# Mutating a minibinder against a Deinococcus Fido domain protein

The starting design is a 70-residue minibinder whose target is a Fido domain-containing protein from Deinococcus. All structures and binding outcomes here are predicted by computation, and none comes from an experiment.

Target sequence: MTVYLTPGQVTALHDRALARYGGTPGLRDPGALASALAQPAMEAFGMQLYPSLPEKGAAYLFFLARNHPFVDGNKRTAYAASAIFLMVNGAGLSGPDDAVFTLVLDTAQGKHPDPRAVADALRPLVTLP

Starting design: QKEFDIDDMYKQFDKHPGEDRSEVKKLKKEIKKKKKKDDDDSDDEIERLQLKAFIIVIKFIIYIFLKLNN

Predicted starting complex, target first:
């Protein structure tokens, strides 16, 4: 069974990112956070919207970076959530640091129009079990 | 499967000062220098440096977690 991140886990990732590496703390939009965290497990008509691990990781990255739930640290939190989600499910976000960095920035800047586009870019950077 | 706790993962990372800490220290110093300039270009560069440092740290945290739990 797929292990999804809880709001508490994602909040801890955010808080740790700010405590160690800077930024203004705060949850700007609790609804935006809840919406983002609901996406990876989302179903329509009994079918998963994001059925594979890379697609679910991409949903974490896309929706956390784009919904902007926190005052600061949304990019860092989106990356960490995607990376930790993949790891706990036996996969890994193992691509080169520069490629991962570019993907996170491009996602936040709107260069990928939807989570599927992010998944296509993310897939070559993922090691599957 | 092991249950996992974000705070515990960071605690294990703090016990293992790895070689990657020197690069993170350089990035943190650069961030501090850019904050003193306080202009629009500096704010964007600060976010990029913060992200770079964080990617290094999270990859190392994951590495340590997997190594200790395999």
């Amino acid at each position: 069974m797929t292990v999804y991140l809880t709001p508490g886990q994602v909040t801890a990732l955010h808080d740790r990112a700010l405590a160690r590496y800077g930024g203004t703390p705060g949850l700007r939009d609790p609804g935006a956070l809840a919406s983002a965290l609901a996406q990876p497990a989302m179903e329509a008509f009994g079918m998963q919207l994001y059925p594979s691990l890379p697609e679910k990781g991409a949903a974490y990255l896309f929706f956390l970076a784009r919904n902007h739930p926190f005052v600061d640290g949304n990019k860092r939190t989106a990356y960490a959530a995607s990376a930790i989600f993949l790891m706990v499910n036996g996969a890994g976000l193992s691509g080169p640091d520069d490629a991962v960095f570019t993907l996170v920035l491009d996602t936040a800047q709107g260069k990928h129009p939807d989570p599927r586009a992010v998944a296509d870019a993310l897939r070559p950077l993922v090691t599957l079990p | 499967q092991k249950e996992f706790d974000i705070d515990d993962m960071y605690k294990q990372f703090d016990k293992h000062p790895g070689e990657d800490r020197s690069e993170v220290k350089k990035l943190k110093k650069e961030i501090k220098k850019k904050k003193k300039k306080d202009d629009d270009d500096s704010d964007d560069e600060i976010e990029r440096l913060q992200l770079k440092a964080f990617i290094i740290v999270i990859k190392f945290i994951i590495y340590i977690f997997l190594k200790l739990n395999n």

Helix 3 of the binder makes most of the contacts, running from the target's Phe101 and Leu105, past Arg76 and Tyr79, to Met87. Helix 1 lies along the target's Gln9, Arg16 and Arg20, the loop before it reaches the target's Ile84 and Val88, and helix 2 touches the target's Tyr21. Every mutation is in the binder, and each mutant is built on and compared with the best design so far.

## 1. p.Lys28Asn

Lys28, in helix 2, rests against the target's Tyr21. Replacing it with asparagine leaves predicted binding about the same, and the starting design stays. The shorter side chain only grazes the tyrosine, which suggests that the lysine's contact adds little.

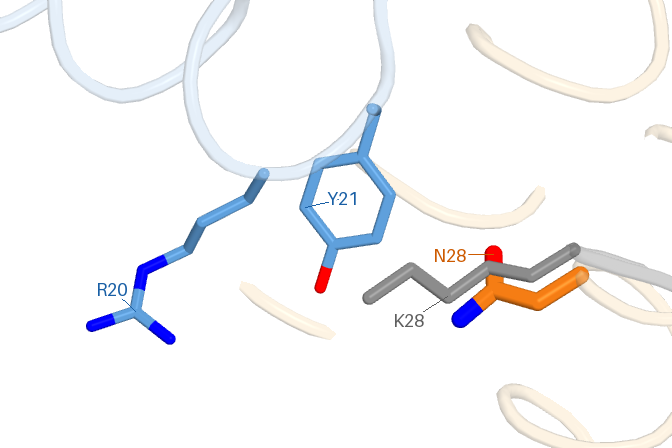
The p.Lys28Asn site, with the old side chain in gray, the new one in orange, and target residues Arg20 and Tyr21 in blue. Dashes in these pictures mark polar contacts in a single prediction; only those that persist from model to model count as bonds in the text.

## 2. p.Phe4Tyr/p.Ile58Tyr/p.Leu66Ala

The loop residue Phe4 sits among the target's Leu5, Gln9, Ile84 and Val88. In helix 3, Ile58 meets the target's Tyr79 and Ala80, and Leu66 its Met87.

This mutant is predicted to diminish binding and is dropped. Of those target partners, Tyr4 keeps only Val88, Tyr58 only Tyr79, and Ala66 none. Poorer hydrophobic packing is a likely cause, though no single mutation can be blamed.

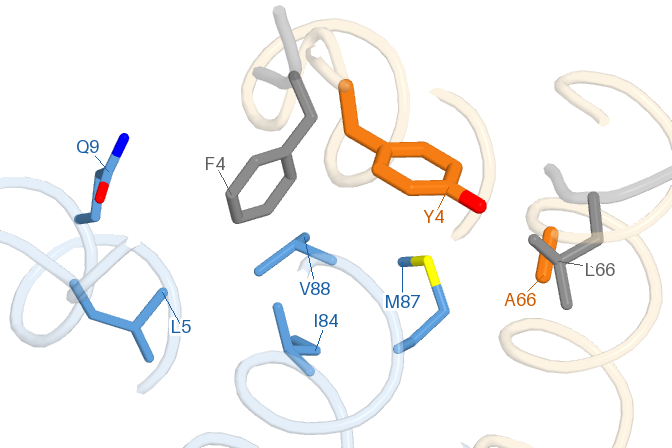
Mutations p.Phe4Tyr/p.Leu66Ala with target residues Leu5, Gln9, Ile84, Met87 and Val88.

## 3. p.Gln50Gly/p.Lys52Asp/p.Ala53Phe

In helix 3, Gln50 hydrogen-bonds to the target's Arg76 and Tyr21 backbone. Lys52 lies against the target's Phe101, and Ala53 brushes its Tyr21.

Predicted binding is greatly diminished, so the mutant is set aside. Asp52 keeps the phenylalanine contact and Phe53 leans on the tyrosine, but Gly50 makes no lasting contact. The missing hydrogen bonds and glycine's tendency to loosen a helix may both contribute.

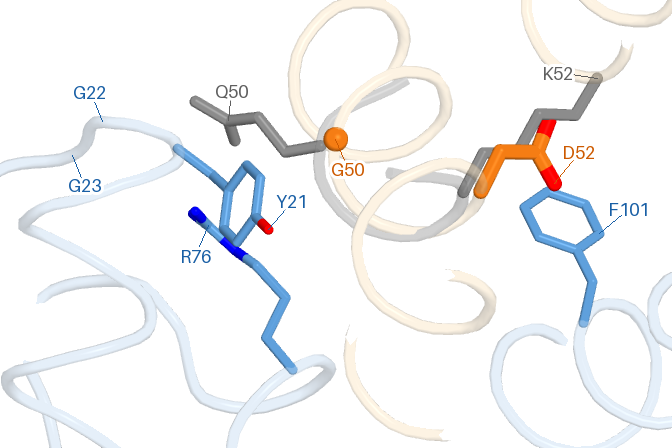
Mutations p.Gln50Gly/p.Lys52Asp near target residues Tyr21, Arg76 and Phe101.

## 4. p.Ile6Phe/p.Asp7Glu/p.Leu51Ser

In helix 1, Ile6 touches the target's Gln9, Ala12 and Leu13, and Asp7 forms a salt bridge with its Arg16. Leu51, in helix 3, nestles among the target's Arg76, Phe101, Val104 and Leu105.

The combination is predicted to diminish binding sharply and is not kept. Glu7 preserves the salt bridge, Phe6 trades the target's Gln9 for Ile84, and Ser51 loses the target's Val104 and Leu105. A small polar serine probably suits that greasy patch poorly, although the helix 1 mutations may share the cost.

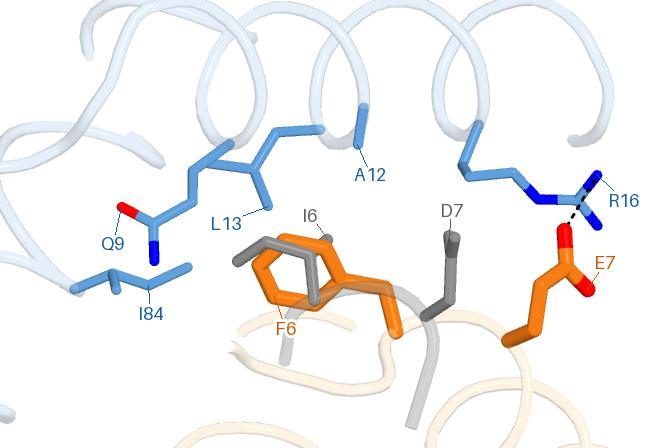
Mutations p.Ile6Phe/p.Asp7Glu with target residues Gln9, Ala12, Leu13, Arg16 and Ile84.

## 5. p.Glu47Asp

Glu47, in helix 3, lies against the target's Lys75 in a salt bridge, close to the target's negatively charged Asp72. With aspartate, predicted binding is essentially unchanged, and glutamate stays. Asp47 loses the packing but keeps the bridge, so either acid seems long enough.

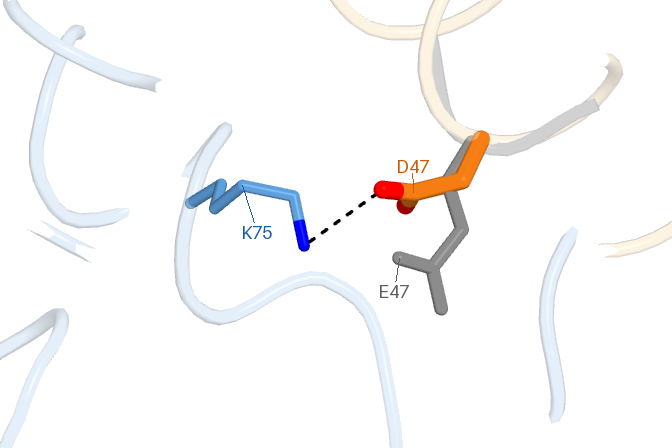
Mutation p.Glu47Asp beside the target's Lys75.

## 6. p.Leu51Tyr

Here Leu51 changes alone, in its site between the target's Arg76, Phe101, Val104 and Leu105. Tyrosine is predicted to diminish binding severely and is rejected.

The ring gains the target's Tyr79, but both it and the binder's Arg48 lose the target's Leu105. Taken with the serine mutant, this suggests a site that prefers a medium-sized nonpolar side chain.

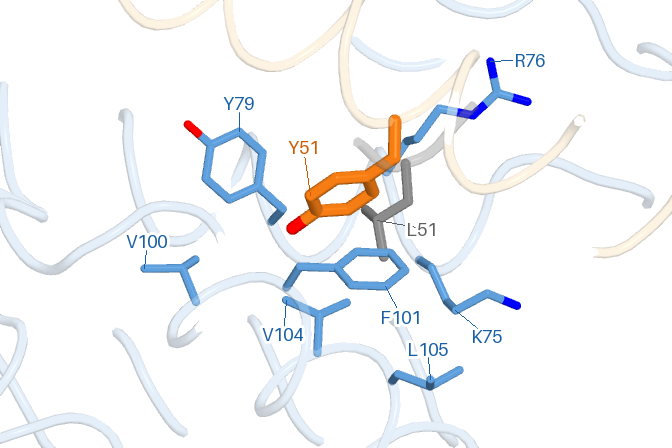
Mutation p.Leu51Tyr among target residues including Arg76, Tyr79, Phe101, Val104 and Leu105.

## 7. p.Arg48Lys/p.Leu51Pro/p.Ile58Val

Arg48 and Leu51 both touch the target's Phe101 and Leu105, while Ile58, farther along helix 3, meets its Tyr79 and Ala80.

These mutations greatly diminish predicted binding and are discarded. The mutant cannot be placed reliably on the target, so its contacts are unknown. Proline lacks the backbone hydrogen that a helix uses for hydrogen bonding, making a distorted helix 3 one plausible explanation.

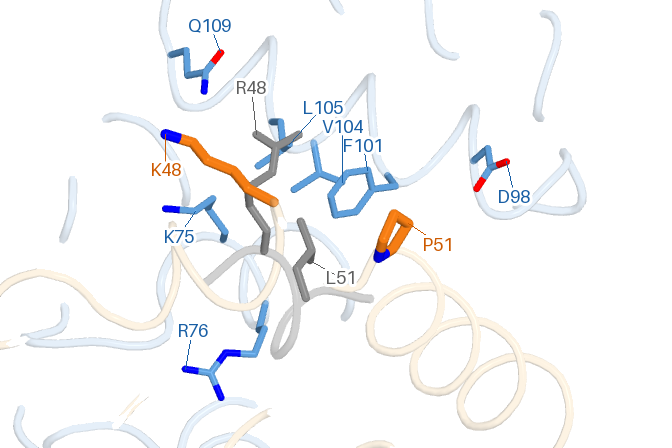
Mutations p.Arg48Lys/p.Leu51Pro overlaid on the earlier design's pose, near target residues Arg76, Phe101, Val104 and Leu105.

## 8. p.Arg48Leu

Arg48 stretches across the target's Phe101 and Leu105. Leucine makes little difference to predicted binding and is not adopted. It touches the same pair, so the arginine probably serves here through its hydrocarbon stem more than its charge.

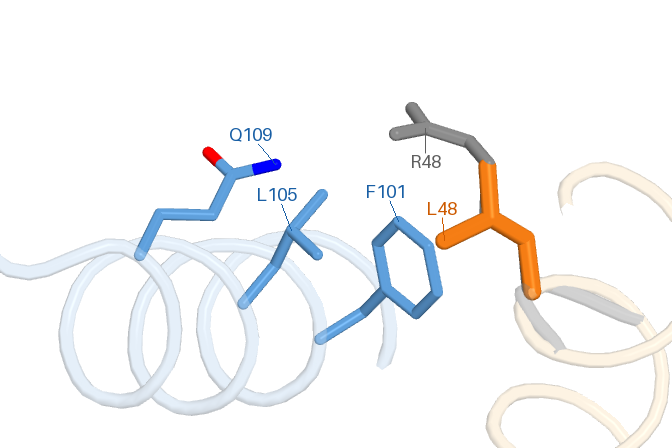
Mutation p.Arg48Leu with target residues Phe101, Leu105 and Gln109.

## 9. p.Asp14Leu

Asp14, in helix 1, forms a salt bridge with the target's Arg20. Predicted binding holds steady with leucine, and the starting design remains the best design so far. Leu14 hardly reaches the arginine. The lost bridge may be worth little because water competes well for surface charges.

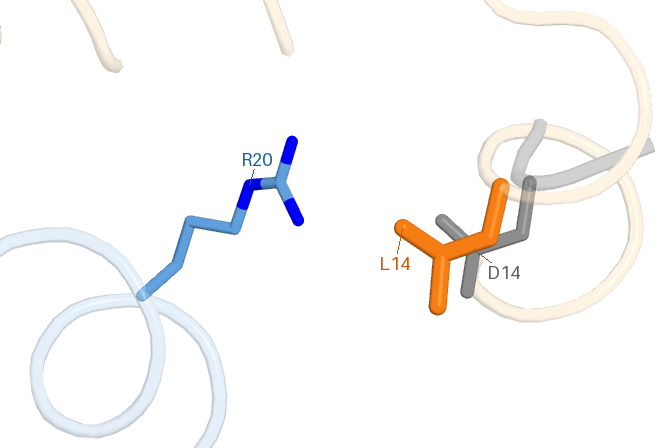
Mutation p.Asp14Leu beside the target's Arg20.

## 10. p.Ile58Leu

Ile58 sits against the target's Tyr79 and Ala80. Its isomer leucine is predicted to boost binding, and this mutant becomes the best design so far.

Leu58 has the same partners, so its contacts alone do not explain the gain. Other contacts shift, with the binder's Met9 reaching the target's Ile84, for example. Leucine branches farther from the backbone and favors helices more than isoleucine does, which may give a more comfortable fit.

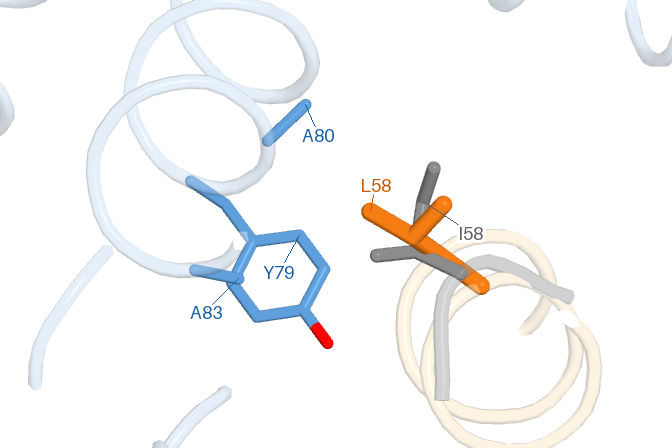
Mutation p.Ile58Leu with target residues Tyr79, Ala80 and Ala83.

## 11. p.Tyr10Phe/p.Lys28Glu/p.Val57Leu

One residue changes in each helix. Tyr10 touches the target's Arg16, Lys28 its Tyr21, and Val57 its Arg20 and Tyr21.

Binding is predicted to stay about level, and the mutations are not carried forward. All three new side chains keep the old partners, which fits the outcome, although opposing effects could be cancelling out.

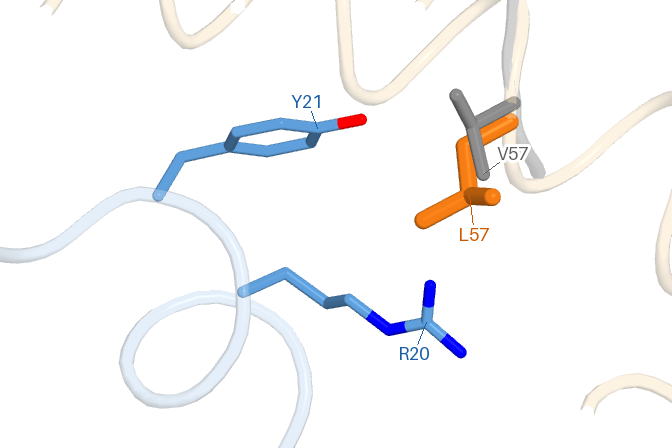
Mutation p.Val57Leu beside target residues Arg20 and Tyr21.

## 12. p.Arg48Gln/p.Phe54Leu/p.Ile55Ala

Phe54, in helix 3, is surrounded by the target's Ala17, Tyr21, Arg76, Tyr79 and Ala80. Ile55 covers the target's Tyr79, Asp97, Val100 and Phe101, and Arg48 its Phe101 and Leu105.

The mutant is predicted to diminish binding substantially and is abandoned. On the target, Leu54 retains only Arg76 and Tyr79, Ala55 only Tyr79 and Phe101, and Gln48 only Leu105. The smaller side chains probably leave the center of the interface underfilled.

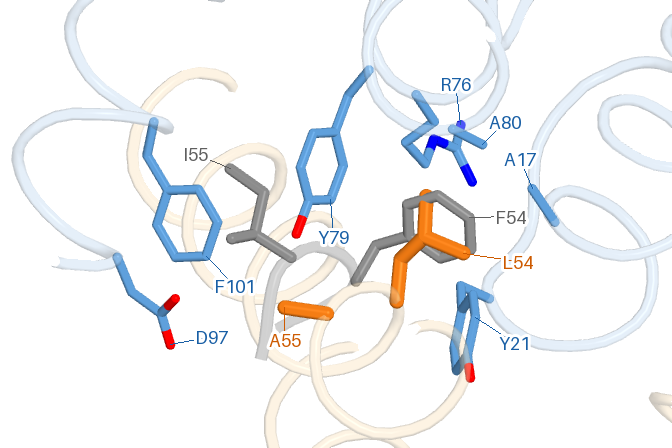
Mutations p.Phe54Leu/p.Ile55Ala with target residues including Ala17, Tyr21, Arg76, Tyr79 and Phe101.

## 13. p.Glu47Tyr/p.Phe54Gly/p.Ile62Tyr

Along helix 3, Glu47 pairs with the target's Lys75, Phe54 fills the space between its Tyr21 and Tyr79, and Ile62 touches its Ile84 and Met87.

Together the mutations are predicted to diminish binding heavily, and none is kept. Tyr47 exchanges the salt bridge for packing, Tyr62 leaves the target's Ile84 for Ala91 and Gly92, and Gly54 scarcely meets the two target tyrosines. Losing the phenylalanine ring is a likely contributor, though it is not tested alone.

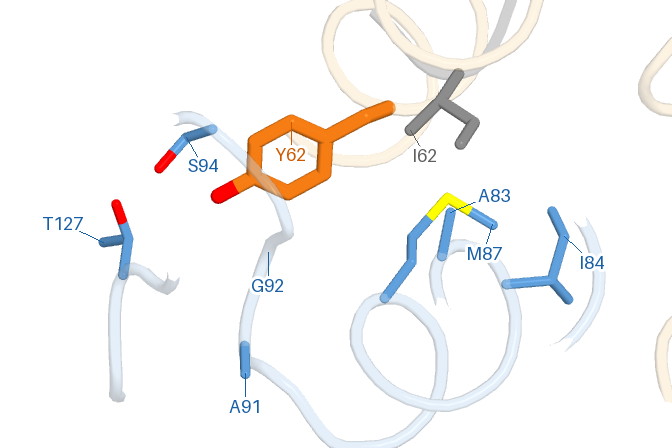
Mutation p.Ile62Tyr near target residues Ile84, Met87, Ala91 and Gly92.

## 14. p.Ile6Val/p.Asp20Leu/p.Lys28Glu

Ile6 contacts the target's Gln9, Ala12 and Leu13, and Lys28 its Tyr21. The binder's Asp20, in a loop, has no consistent partner on the target.

This set is predicted to boost binding and joins Leu58 in the best design so far. Val6 keeps the same partners, and Leu20 just skims the target's Arg20. Glu28 forms a salt bridge with that arginine, which the binder's Asp14 releases, and hydrogen-bonds to the target's Tyr21.

These polar links could explain the gain. However, Glu28 brings neither the links nor a gain in mutant 11, so the credit belongs to the combination.

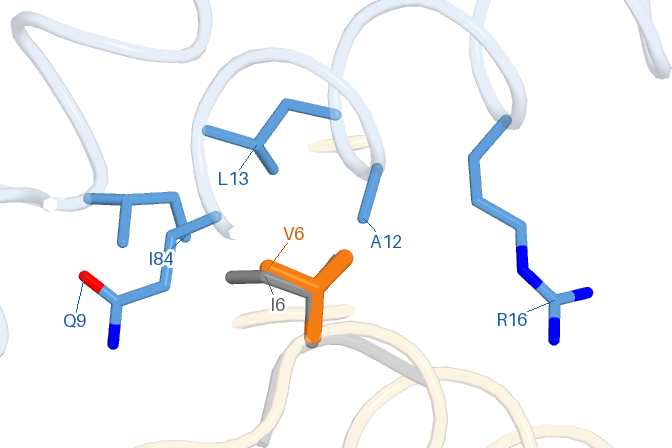
Mutation p.Ile6Val with target residues Gln9, Ala12, Leu13, Arg16 and Ile84.

## 15. p.Tyr10Trp/p.Gln50Arg/p.Phe54Gly

Tyr10 leans on the target's Arg16, Gln50 hydrogen-bonds to its Tyr21 backbone, and Phe54 occupies the pocket between its Tyr21 and Tyr79.

Predicted binding diminishes steeply, and the mutant is dropped. Trp10 adds a contact with the target's Leu13. Arg50 keeps the hydrogen bond but brings a positive charge near the target's Arg76, while Gly54 again vacates the pocket. Both repulsion and lost packing may be responsible.

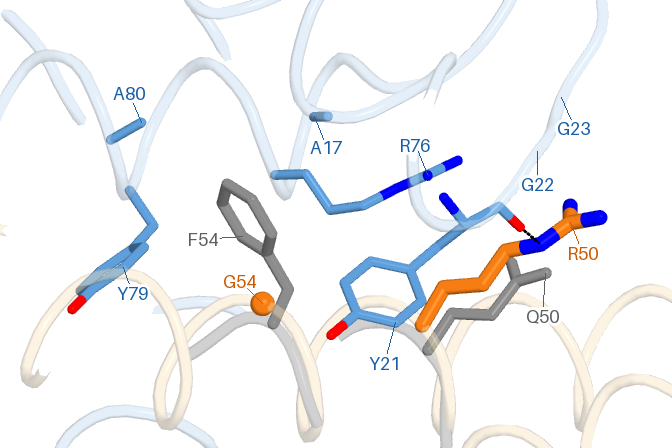
Mutations p.Gln50Arg/p.Phe54Gly near target residues Ala17, Tyr21, Arg76, Tyr79 and Ala80.

## 16. p.Phe4Pro/p.Asp7Pro/p.Ala53Thr

Phe4 makes a backbone hydrogen bond to the target's Gln9 and rests on its Ile84, Met87 and Val88. Asp7 pairs with the target's Arg16, and Ala53 touches its Tyr21.

The mutations are predicted to diminish binding by a wide margin and are rejected. Thr53 keeps its contact, but neither proline holds on to the target, and the binder's Val6 loses its partners too. The prolines probably dislodge the start of helix 1 and the preceding loop.

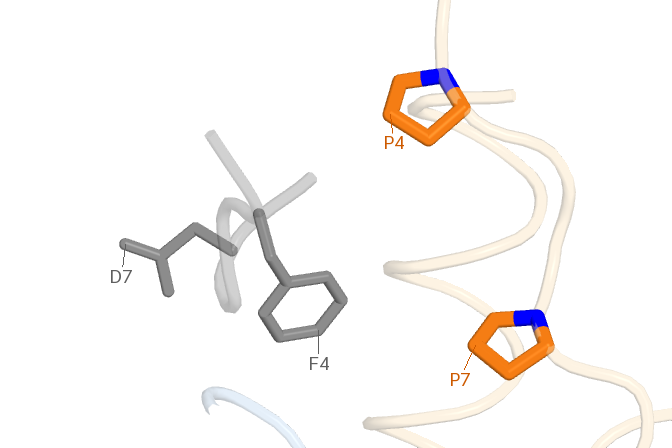
Mutations p.Phe4Pro/p.Asp7Pro, with the old binder overlaid on the new pose and no target residue near enough to draw.

## The final design and what the target favors

The best design overall is mutant 14, which carries p.Ile6Val/p.Asp20Leu/p.Lys28Glu/p.Ile58Leu. Together these mutations are predicted to boost binding greatly over the start, and the interface is modelled with confidence.

Final design: QKEFDVDDMYKQFDKHPGELRSEVKKLEKEIKKKKKKDDDDSDDEIERLQLKAFIIVLKFIIYIFLKLNN

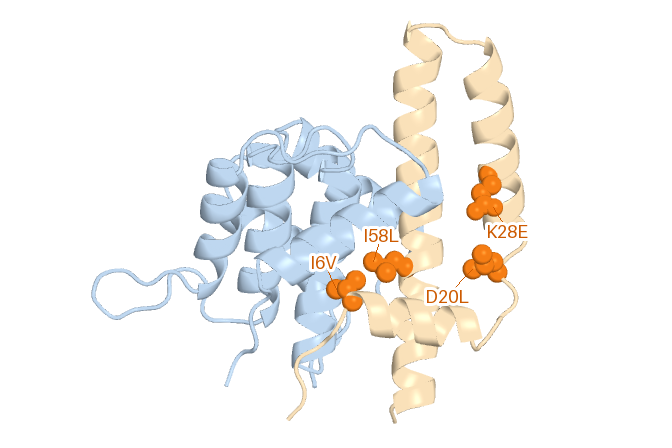
The whole final complex, with the target in pale blue, the binder in pale orange, and side chains that differ from the start as orange spheres.

The predictions favor a closely fitted hydrophobic face on helix 3. Single mutations give the clearest evidence, supporting leucine at binder position 51, against the target's Phe101 and Val104, and at 58, against its Tyr79 and Ala80. Combined mutants suggest keeping the ring of Phe54 and the bulk of Ile55, along with Phe4 on the target's patch around Ile84.

Around this core, the favored design places Gln50 at the target's Tyr21 backbone and acids at binder positions 7, 28 and 47, facing the target's Arg16, Arg20 and Lys75. Glu28 is favored in company with Val6 and Leu20, while binder positions 14, 47 and 48 tolerate the single substitutions tried.

The predictions argue against shrinking the central hydrophobic side chains, putting serine or tyrosine at position 51, and introducing glycine or proline into the contacting helices. More tentatively, they also disfavor a positive charge beside the target's Arg76.